Client: The target is a GIY-YIG nuclease family protein from a Deltaproteobacteria bacterium: MAQVILYQVINIDREEMFFGTTSVELEKEVERLSKLGANGPMKEWKKGDILQWRPLTEKIDENVAKTLHAEIQKKTPPNKFRVIQT

The starting nanobody is: QVQLQESGGGLVEAGGSLRLSCLGSGLYSDLLKVGWFRQAPGKEREFVASIFGVPSYTNYADSVKGRFTISRDNAKNTVYLQMSSLKPEDTAVYYCAGDAITGQIVWGQGTQVTVSS

Structure prediction before any mutation:
């Protein structure tokens, strides 16, 4: 049974965020995403942007994480923050 | 801006029950997760329970599993901690905390629970 964490990445400068799931260490996942270029959620982000990332769960069942991920993608953050769909 | 206020603390005999409430005001829908923490005198604050999402994903510290239940009533912007089979070791100030979508952590002021033998 696959286990993943649900995580959040926030770009403070752009007031943007996205969510994802990963089975690997979060720092490695963020590094991988940063290298995807035009194919990834960070495609419009610049090298100097201030980023924060954090786990939202411990390792949990992949199907539970998928349900939670879908739910939080629908939220409207305050202050014109935008959720990048993933 | 979200504000959290705990209530329901008090003095209870060992083996008894108590329900704590965490009332949210402001933009409560900005919270991703709500949790309960506790701090006994001379000890560090420790995790008790948390609730996330719909359907609810809940988590408990091992020391309270089977005795405490976290639940939520979104119509009332309230998270509850039902405590049963209380022990003197459960004596602490109980705090609720909200984990906002922006990354901000919001804390309540705390409510005292005292379990006497």
């Amino acid at each position: 049974m696959a286990q993943v964490i649900l995580y959040q990445v926030i770009n403070i400068d752009r007031e943007e965020m996205f969510f994802g799931t990963t089975s690997v260490e979060l720092e490695k996942e963020v590094e991988r995403l940063s290298k995807l270029g035009a194919n990834g959620p960070m495609k419009e982000w610049k090298k100097g942007d201030i980023l924060q990332w954090r786990p939202l769960t411990e390792k949990i069942d992949e199907n539970v994480a998928k349900t939670l991920h879908a739910e939080i993608q629908k939220k409207t953050p305050p202050n014109k923050f935008r959720v990048i769909q993933t | 801006q979200v504000q959290l206020q705990e209530s329901g603390g008090g003095l209870v005999e060992a083996g008894g029950s108590l329900r704590l409430s965490c009332l949210g005001s402001g933009l409560y829908s900005d919270l991703l997760k709500v949790g309960w923490f506790r701090q006994a005198p001379g000890k560090e604050r420790e995790f008790v329970a948390s609730i996330f999402g719909v359907p609810s994903y809940t988590n408990y510290a091992d020391s309270v599993k089977g005795r405490f239940t976290i639940s939520r009533d979104n119509a009332k912007n309230t998270v509850y901690l039902q405590m049963s089979s209380l022990k003197p070791e459960d004596t602490a100030v109980y705090y609720c905390a909200g984990d906002a979508i922006t990354g901000q952590i919001v804390w309540g002021q705390g409510t005292q629970v005292t379990v006497s033998s």

How does it sit?

Consultant: All structures and outcomes here come from computational prediction, and real binding may differ. Numbering is sequential along each chain. In CDR1, Leu32 rests against target Leu56, Ile72 and Lys75. In CDR2, Phe52 lies on a largely hydrophobic patch of target Leu6, Leu56, Thr57, Leu68 and Ile72, while Tyr57 hydrogen-bonds to target Glu58 and covers Ile60, Val64 and Leu68. In CDR3, Asp99 forms a salt bridge with target Arg54, and Ile101 contacts target Met17, Phe19, Lys75 and Pro77. The best design at any point is our template.

Client: What happens with the nanobody mutations Ser29 to Asp, Leu32 to Phe, Phe52 to Ala and Tyr57 to Arg together?

Consultant: The design ranks far lower, with no reliable placement on the target. Removing both CDR2 aromatic rings may strip away hydrophobic contact, but no single mutation can be blamed.

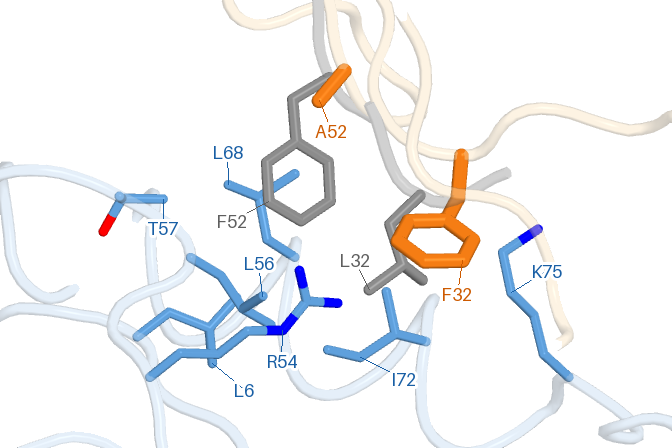
Leu32 to Phe and Phe52 to Ala overlaid on the earlier pose near target Leu56, Leu68 and Ile72, with old side chains gray, new ones orange and target residues blue. In every panel, a dashed line is a polar contact in that particular model; the discussion ignores those that don't recur across predictions.

Client: And Asp99 to Lys?

Consultant: Binding is predicted to weaken sharply, and the pose becomes uncertain. A positive charge replaces the partner of target Arg54, so repulsion is plausible.

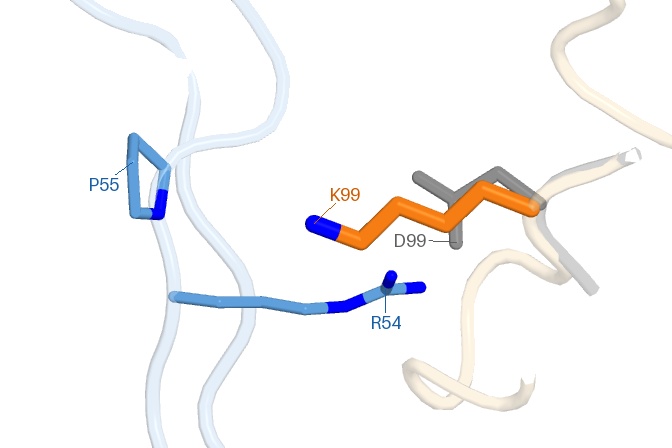
Asp99 to Lys overlaid on the earlier pose, beside target Arg54 and Pro55.

Client: How about Ser29 to Val, Leu32 to Ser, Gly53 to Tyr and Ile101 to Leu?

Consultant: That combination ranks lower and has no dependable pose. It alters Leu32 and Ile101, both nonpolar contacts around target Lys75, but the individual effects cannot be separated.

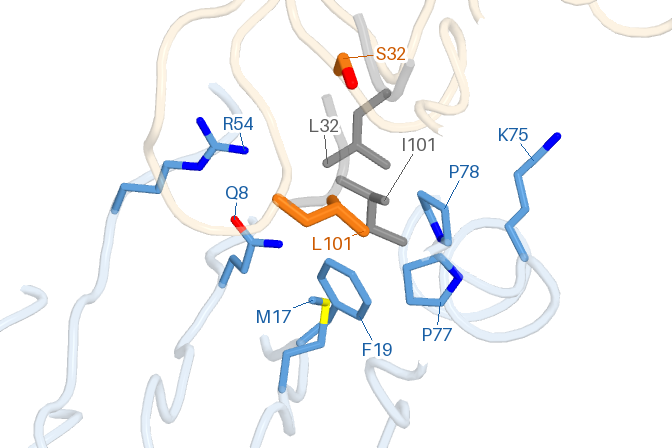
Ile101 to Leu and Leu32 to Ser, with target Met17, Phe19 and Lys75.

Client: What does Gly53 to Lys do in CDR2?

Consultant: The ranking hardly moves. Glycine only grazes target Leu68, and lysine finds no lasting partner, although nanobody Pro55 gains contact with target Leu68 and Glu71.

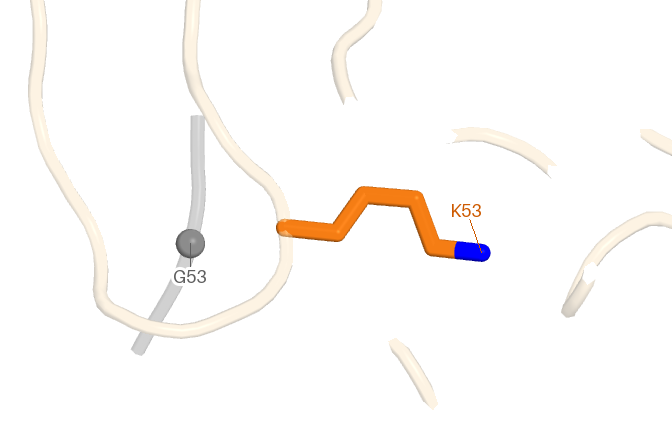
Gly53 to Lys, with the old binder overlaid on the new pose.

Client: Asp99 to Gly?

Consultant: This ranks much lower, and the nanobody has no convincing placement. Glycine cannot pair with target Arg54 and may also loosen CDR3.

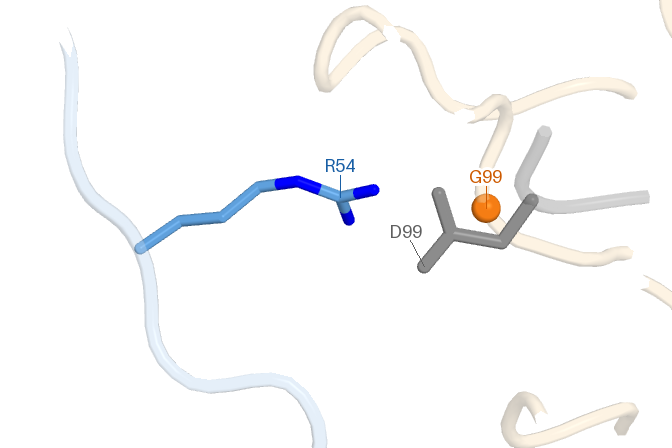
Asp99 to Gly beside target Arg54.

Client: And Gly53 to Ser?

Consultant: It is predicted to strengthen binding and becomes the template. Serine just brushes target Lys75, and nanobody Pro55 settles against target Leu68 and Glu71. Lysine gives those same Pro55 contacts without a benefit, so they cannot be the whole explanation.

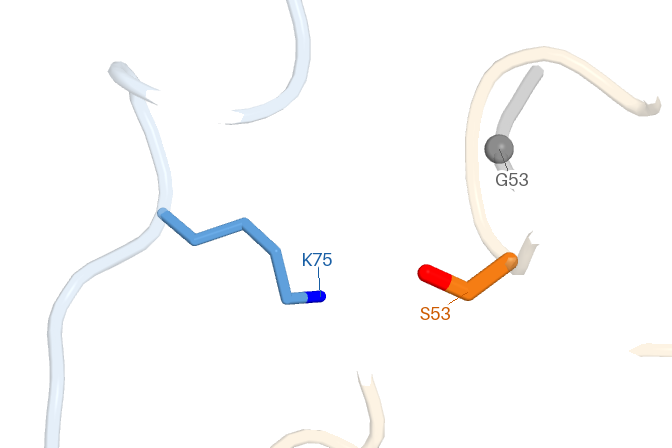
Gly53 to Ser near target Lys75, with the old binder overlaid on the new pose.

Client: What about taking that Ser53 to Ile?

Consultant: The design ranks higher, so Ile53 is carried forward. Isoleucine has no persistent target contact, and nanobody Val54 loses its packing against target Glu71. The contacts don't explain the gain; the branched side chain may influence loop shape.

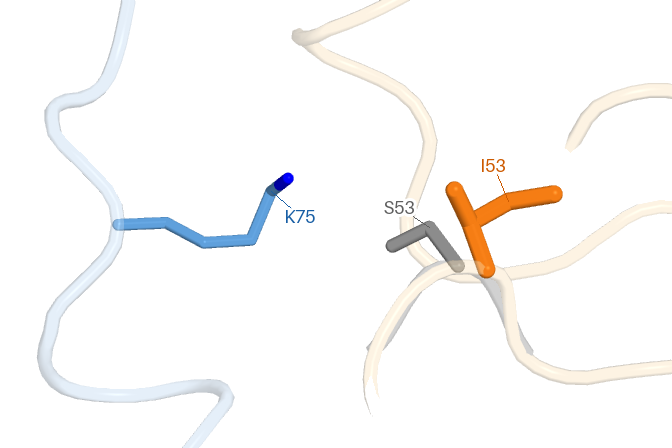
Ser53 to Ile near target Lys75.

Client: How does Asp99 to Glu fare?

Consultant: It ranks far below the template. The salt bridge to target Arg54 survives, but nanobody Phe52 leaves target Leu6 and Tyr57 loses its hydrogen bond to target Glu58. Keeping the charge is not enough here, perhaps because the longer side chain nudges the nanobody out of position.

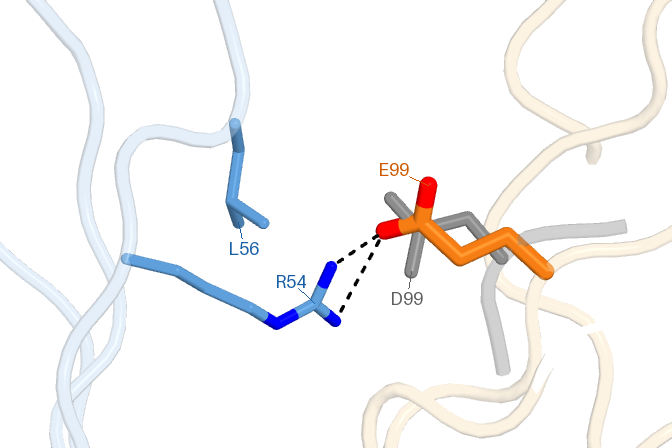
Asp99 to Glu with target Arg54 and Leu56.

Client: Ser56 to Arg, in CDR2?

Consultant: Predicted binding is essentially unchanged. Neither side chain holds on to the target, and nanobody Phe52 merely trades target Leu68 for Ile72. Ser56 stays.

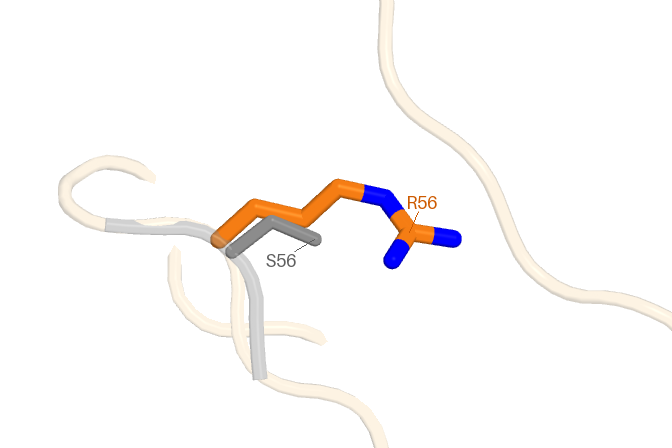
Ser56 to Arg on the nanobody.

Client: What follows from Tyr57 to Asp?

Consultant: A large weakening of binding is predicted. Aspartate loses the ring's contacts with target Ile60, Val64 and Leu68, and puts a negative charge where tyrosine bonds to target Glu58. Hydrogen bonds from nanobody Ser29 and Lys33 also disappear, and framework Arg72 comes close to the like-charged target Lys75.

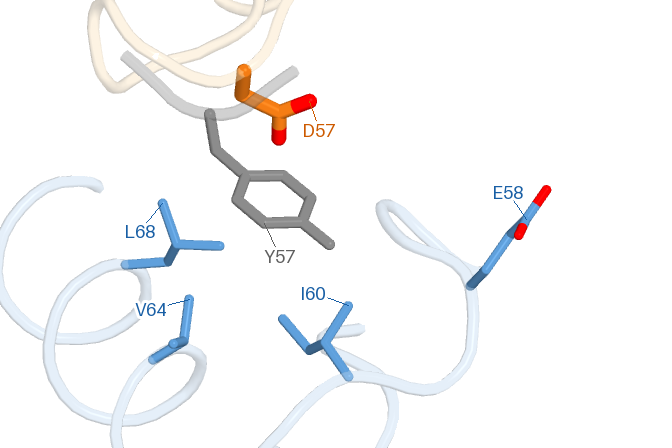
Tyr57 to Asp with target Glu58, Ile60, Val64 and Leu68.

Client: And Leu32 to Val?

Consultant: It ranks lower. Valine keeps target Ile72 but loses Leu56 and Lys75, probably because it is too short to span them.

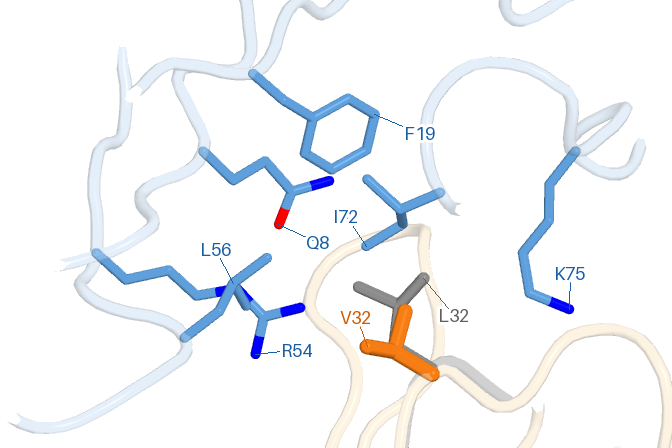
Leu32 to Val with target Leu56, Ile72 and Lys75.

Client: Ile101 to Leu on its own?

Consultant: That is predicted to weaken binding. The backbone hydrogen bond to target Gln8 remains, but the side chain comes away from Met17 and Phe19, and Tyr57 loses its bond to target Glu58. The two residues are the same size, so the branching pattern seems to matter.

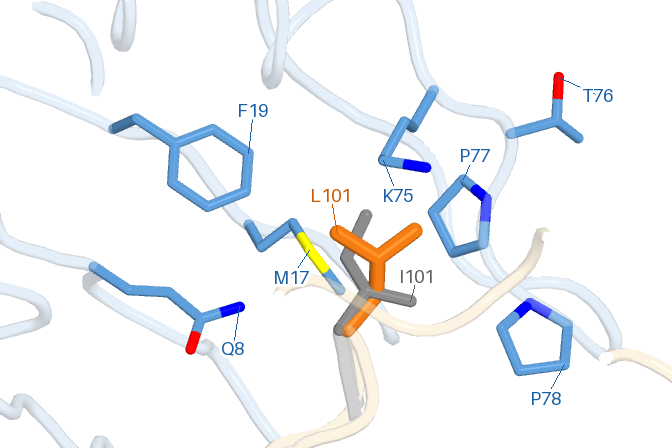
Ile101 to Leu with target Gln8, Met17, Phe19 and Lys75.

Client: What about Ala100 to Gly?

Consultant: The design ranks about level with the template, which keeps alanine. This CDR3 position hydrogen-bonds to target Arg54 through its backbone, and glycine does so too.

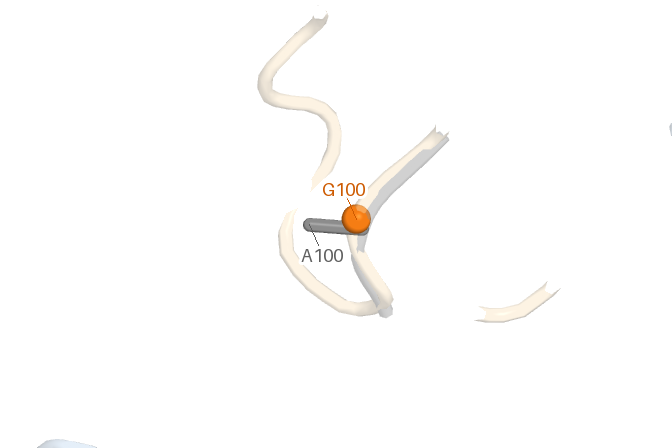
Ala100 to Gly on the nanobody.

Client: Tyr57 to Trp?

Consultant: This one ranks lower. Tryptophan still covers target Ile60, Val64 and Leu68 but loses the hydrogen bond to Glu58, suggesting that tyrosine's hydroxyl contributes alongside its ring.

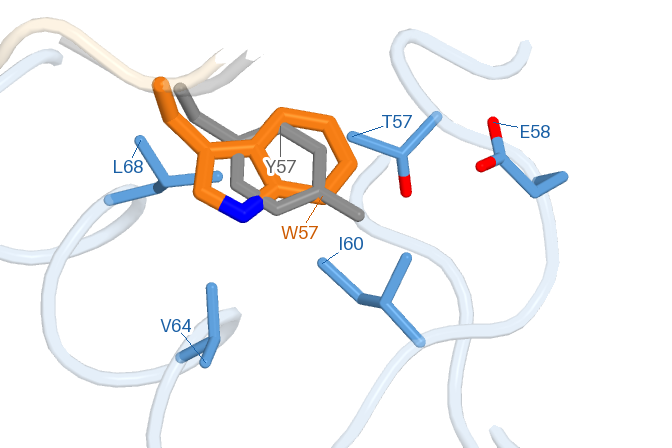
Tyr57 to Trp with target Glu58, Ile60, Val64 and Leu68.

Client: And Leu31 to Met, in CDR1?

Consultant: Weaker binding is predicted. Both residues only skim target Lys75, so the effect looks indirect. Nanobody Tyr28 takes over Ser29's backbone bond to Lys75 and Leu32 reaches target Phe19, but Asp30 leaves target Pro78 and Tyr57 loses its bond to target Glu58.

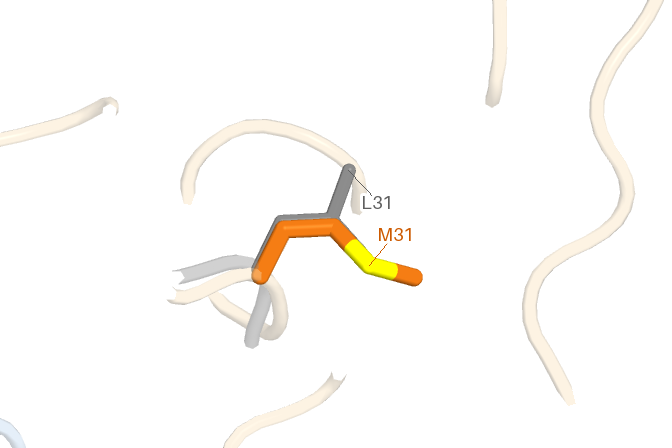
Leu31 to Met on the nanobody.

Client: How about Gly103 to His, in CDR3?

Consultant: It ranks much lower. Glycine lightly touches target Ile10 and Arg54, whereas histidine lies against Arg54 and hydrogen-bonds to it. Those gains don't explain the drop; the loop may need glycine's small size or backbone freedom.

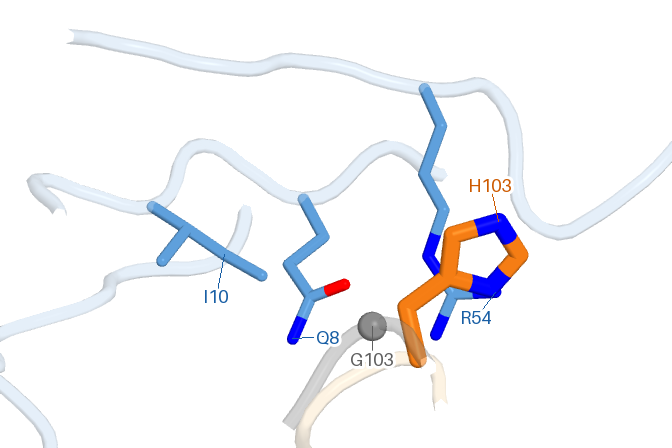
Gly103 to His with target Gln8, Ile10 and Arg54.

Client: What of Phe52 to Leu, Val54 to Tyr, Pro55 to Ala and Ser56 to Arg together?

Consultant: They are predicted to strengthen binding, and all four enter the template. The pose shifts. Leu52 only grazes the patch that phenylalanine covers, but Tyr54 lies along target Lys75, Thr76 and Pro77, where valine merely brushes Glu71 and Ile72. Ala55 meets target Glu71 and Ile72, and the Arg56 backbone bonds to Glu71. Tyr57 now bonds to the backbone of target Glu58, while Leu32 exchanges target Lys75 for Phe19. The broad tyrosine contact may help, but the credit belongs to the group.

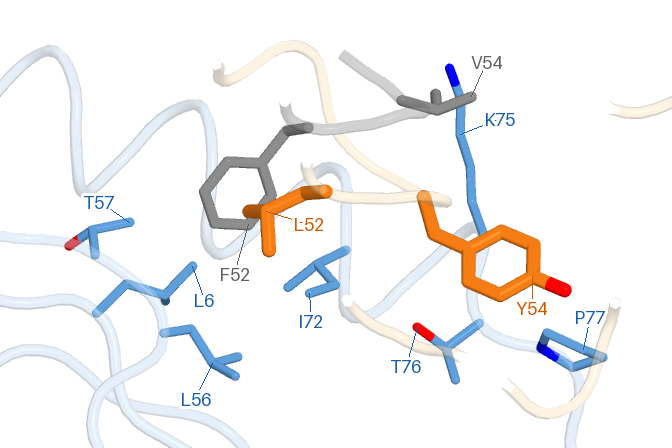
Phe52 to Leu and Val54 to Tyr, with target Leu56, Ile72, Lys75, Thr76 and Pro77.

Client: And Asp99 to Glu on this template?

Consultant: The ranking is about the same, so aspartate stays. Asp99 now rests against target Arg54 without a salt bridge; glutamate restores one, while nanobody Ile101 exchanges target Thr76 for Phe81. The shifted pose apparently accommodates a length that is costly in the earlier one.

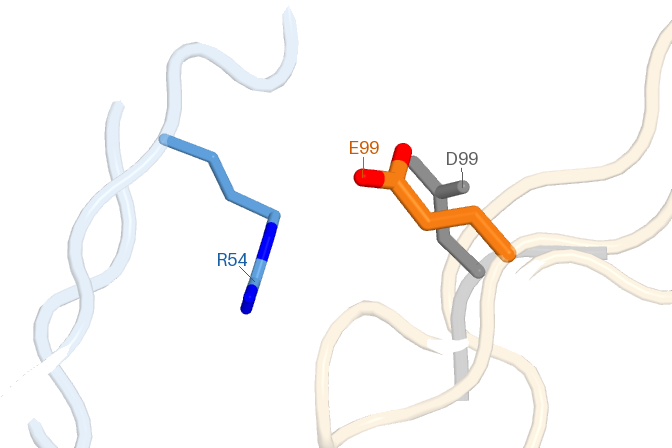
Asp99 to Glu beside target Arg54.

Client: Tyr57 to Ala?

Consultant: The design ranks far lower, and its placement becomes unreliable. A methyl group can neither replace the ring against target Thr57 and Leu68 nor supply tyrosine's hydrogen bond to the Glu58 backbone.

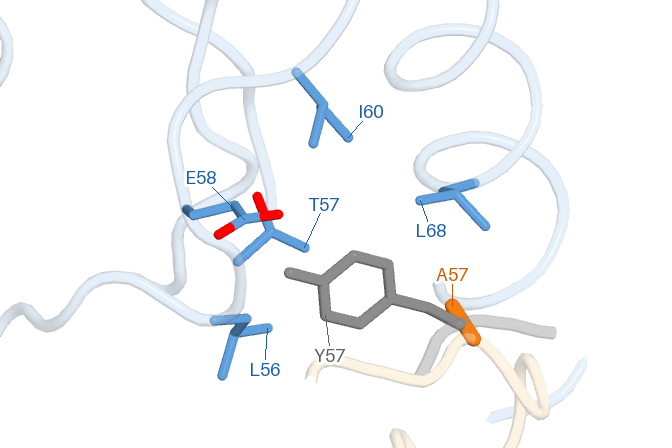
Tyr57 to Ala overlaid on the earlier pose, with target Thr57, Glu58 and Leu68.

Client: Which design comes out best overall?

Consultant: The one with Phe52 to Leu, Gly53 to Ile, Val54 to Tyr, Pro55 to Ala and Ser56 to Arg, all in CDR2. It ranks far above the start, with a confidently predicted interface in which nanobody Ser29 and Asp30 also hydrogen-bond to target Asn79, and Asp30 forms a salt bridge with target Lys80.

Its sequence is: QVQLQESGGGLVEAGGSLRLSCLGSGLYSDLLKVGWFRQAPGKEREFVASILIYARYTNYADSVKGRFTISRDNAKNTVYLQMSSLKPEDTAVYYCAGDAITGQIVWGQGTQVTVSS

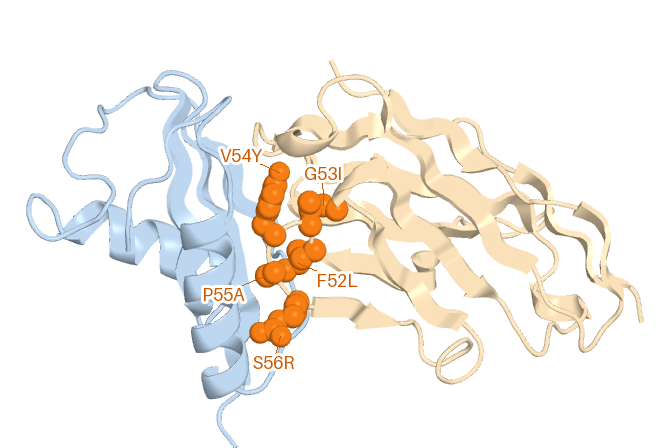
The final complex, with the target pale blue, the binder pale orange and side chains that differ from the start as orange spheres.

Client: So what does this target want from a binder?

Consultant: The predictions favor tyrosine at nanobody position 57, offering a ring to target Leu68 and a hydrogen bond to Glu58. They favor leucine's reach at 32, isoleucine at 101 against target Met17, and an acidic residue at 99 facing target Arg54, with aspartate the safer choice across poses. In CDR2 they favor isoleucine at 53 and, as a set, Leu52, Tyr54, Ala55 and Arg56, engaging the target from Glu71 to Pro77. They argue against lysine or glycine at 99, aspartate, alanine or tryptophan at 57, and valine at 32. Leu31 and Gly103 are also best kept, since replacing them ranks lower even when new contacts appear.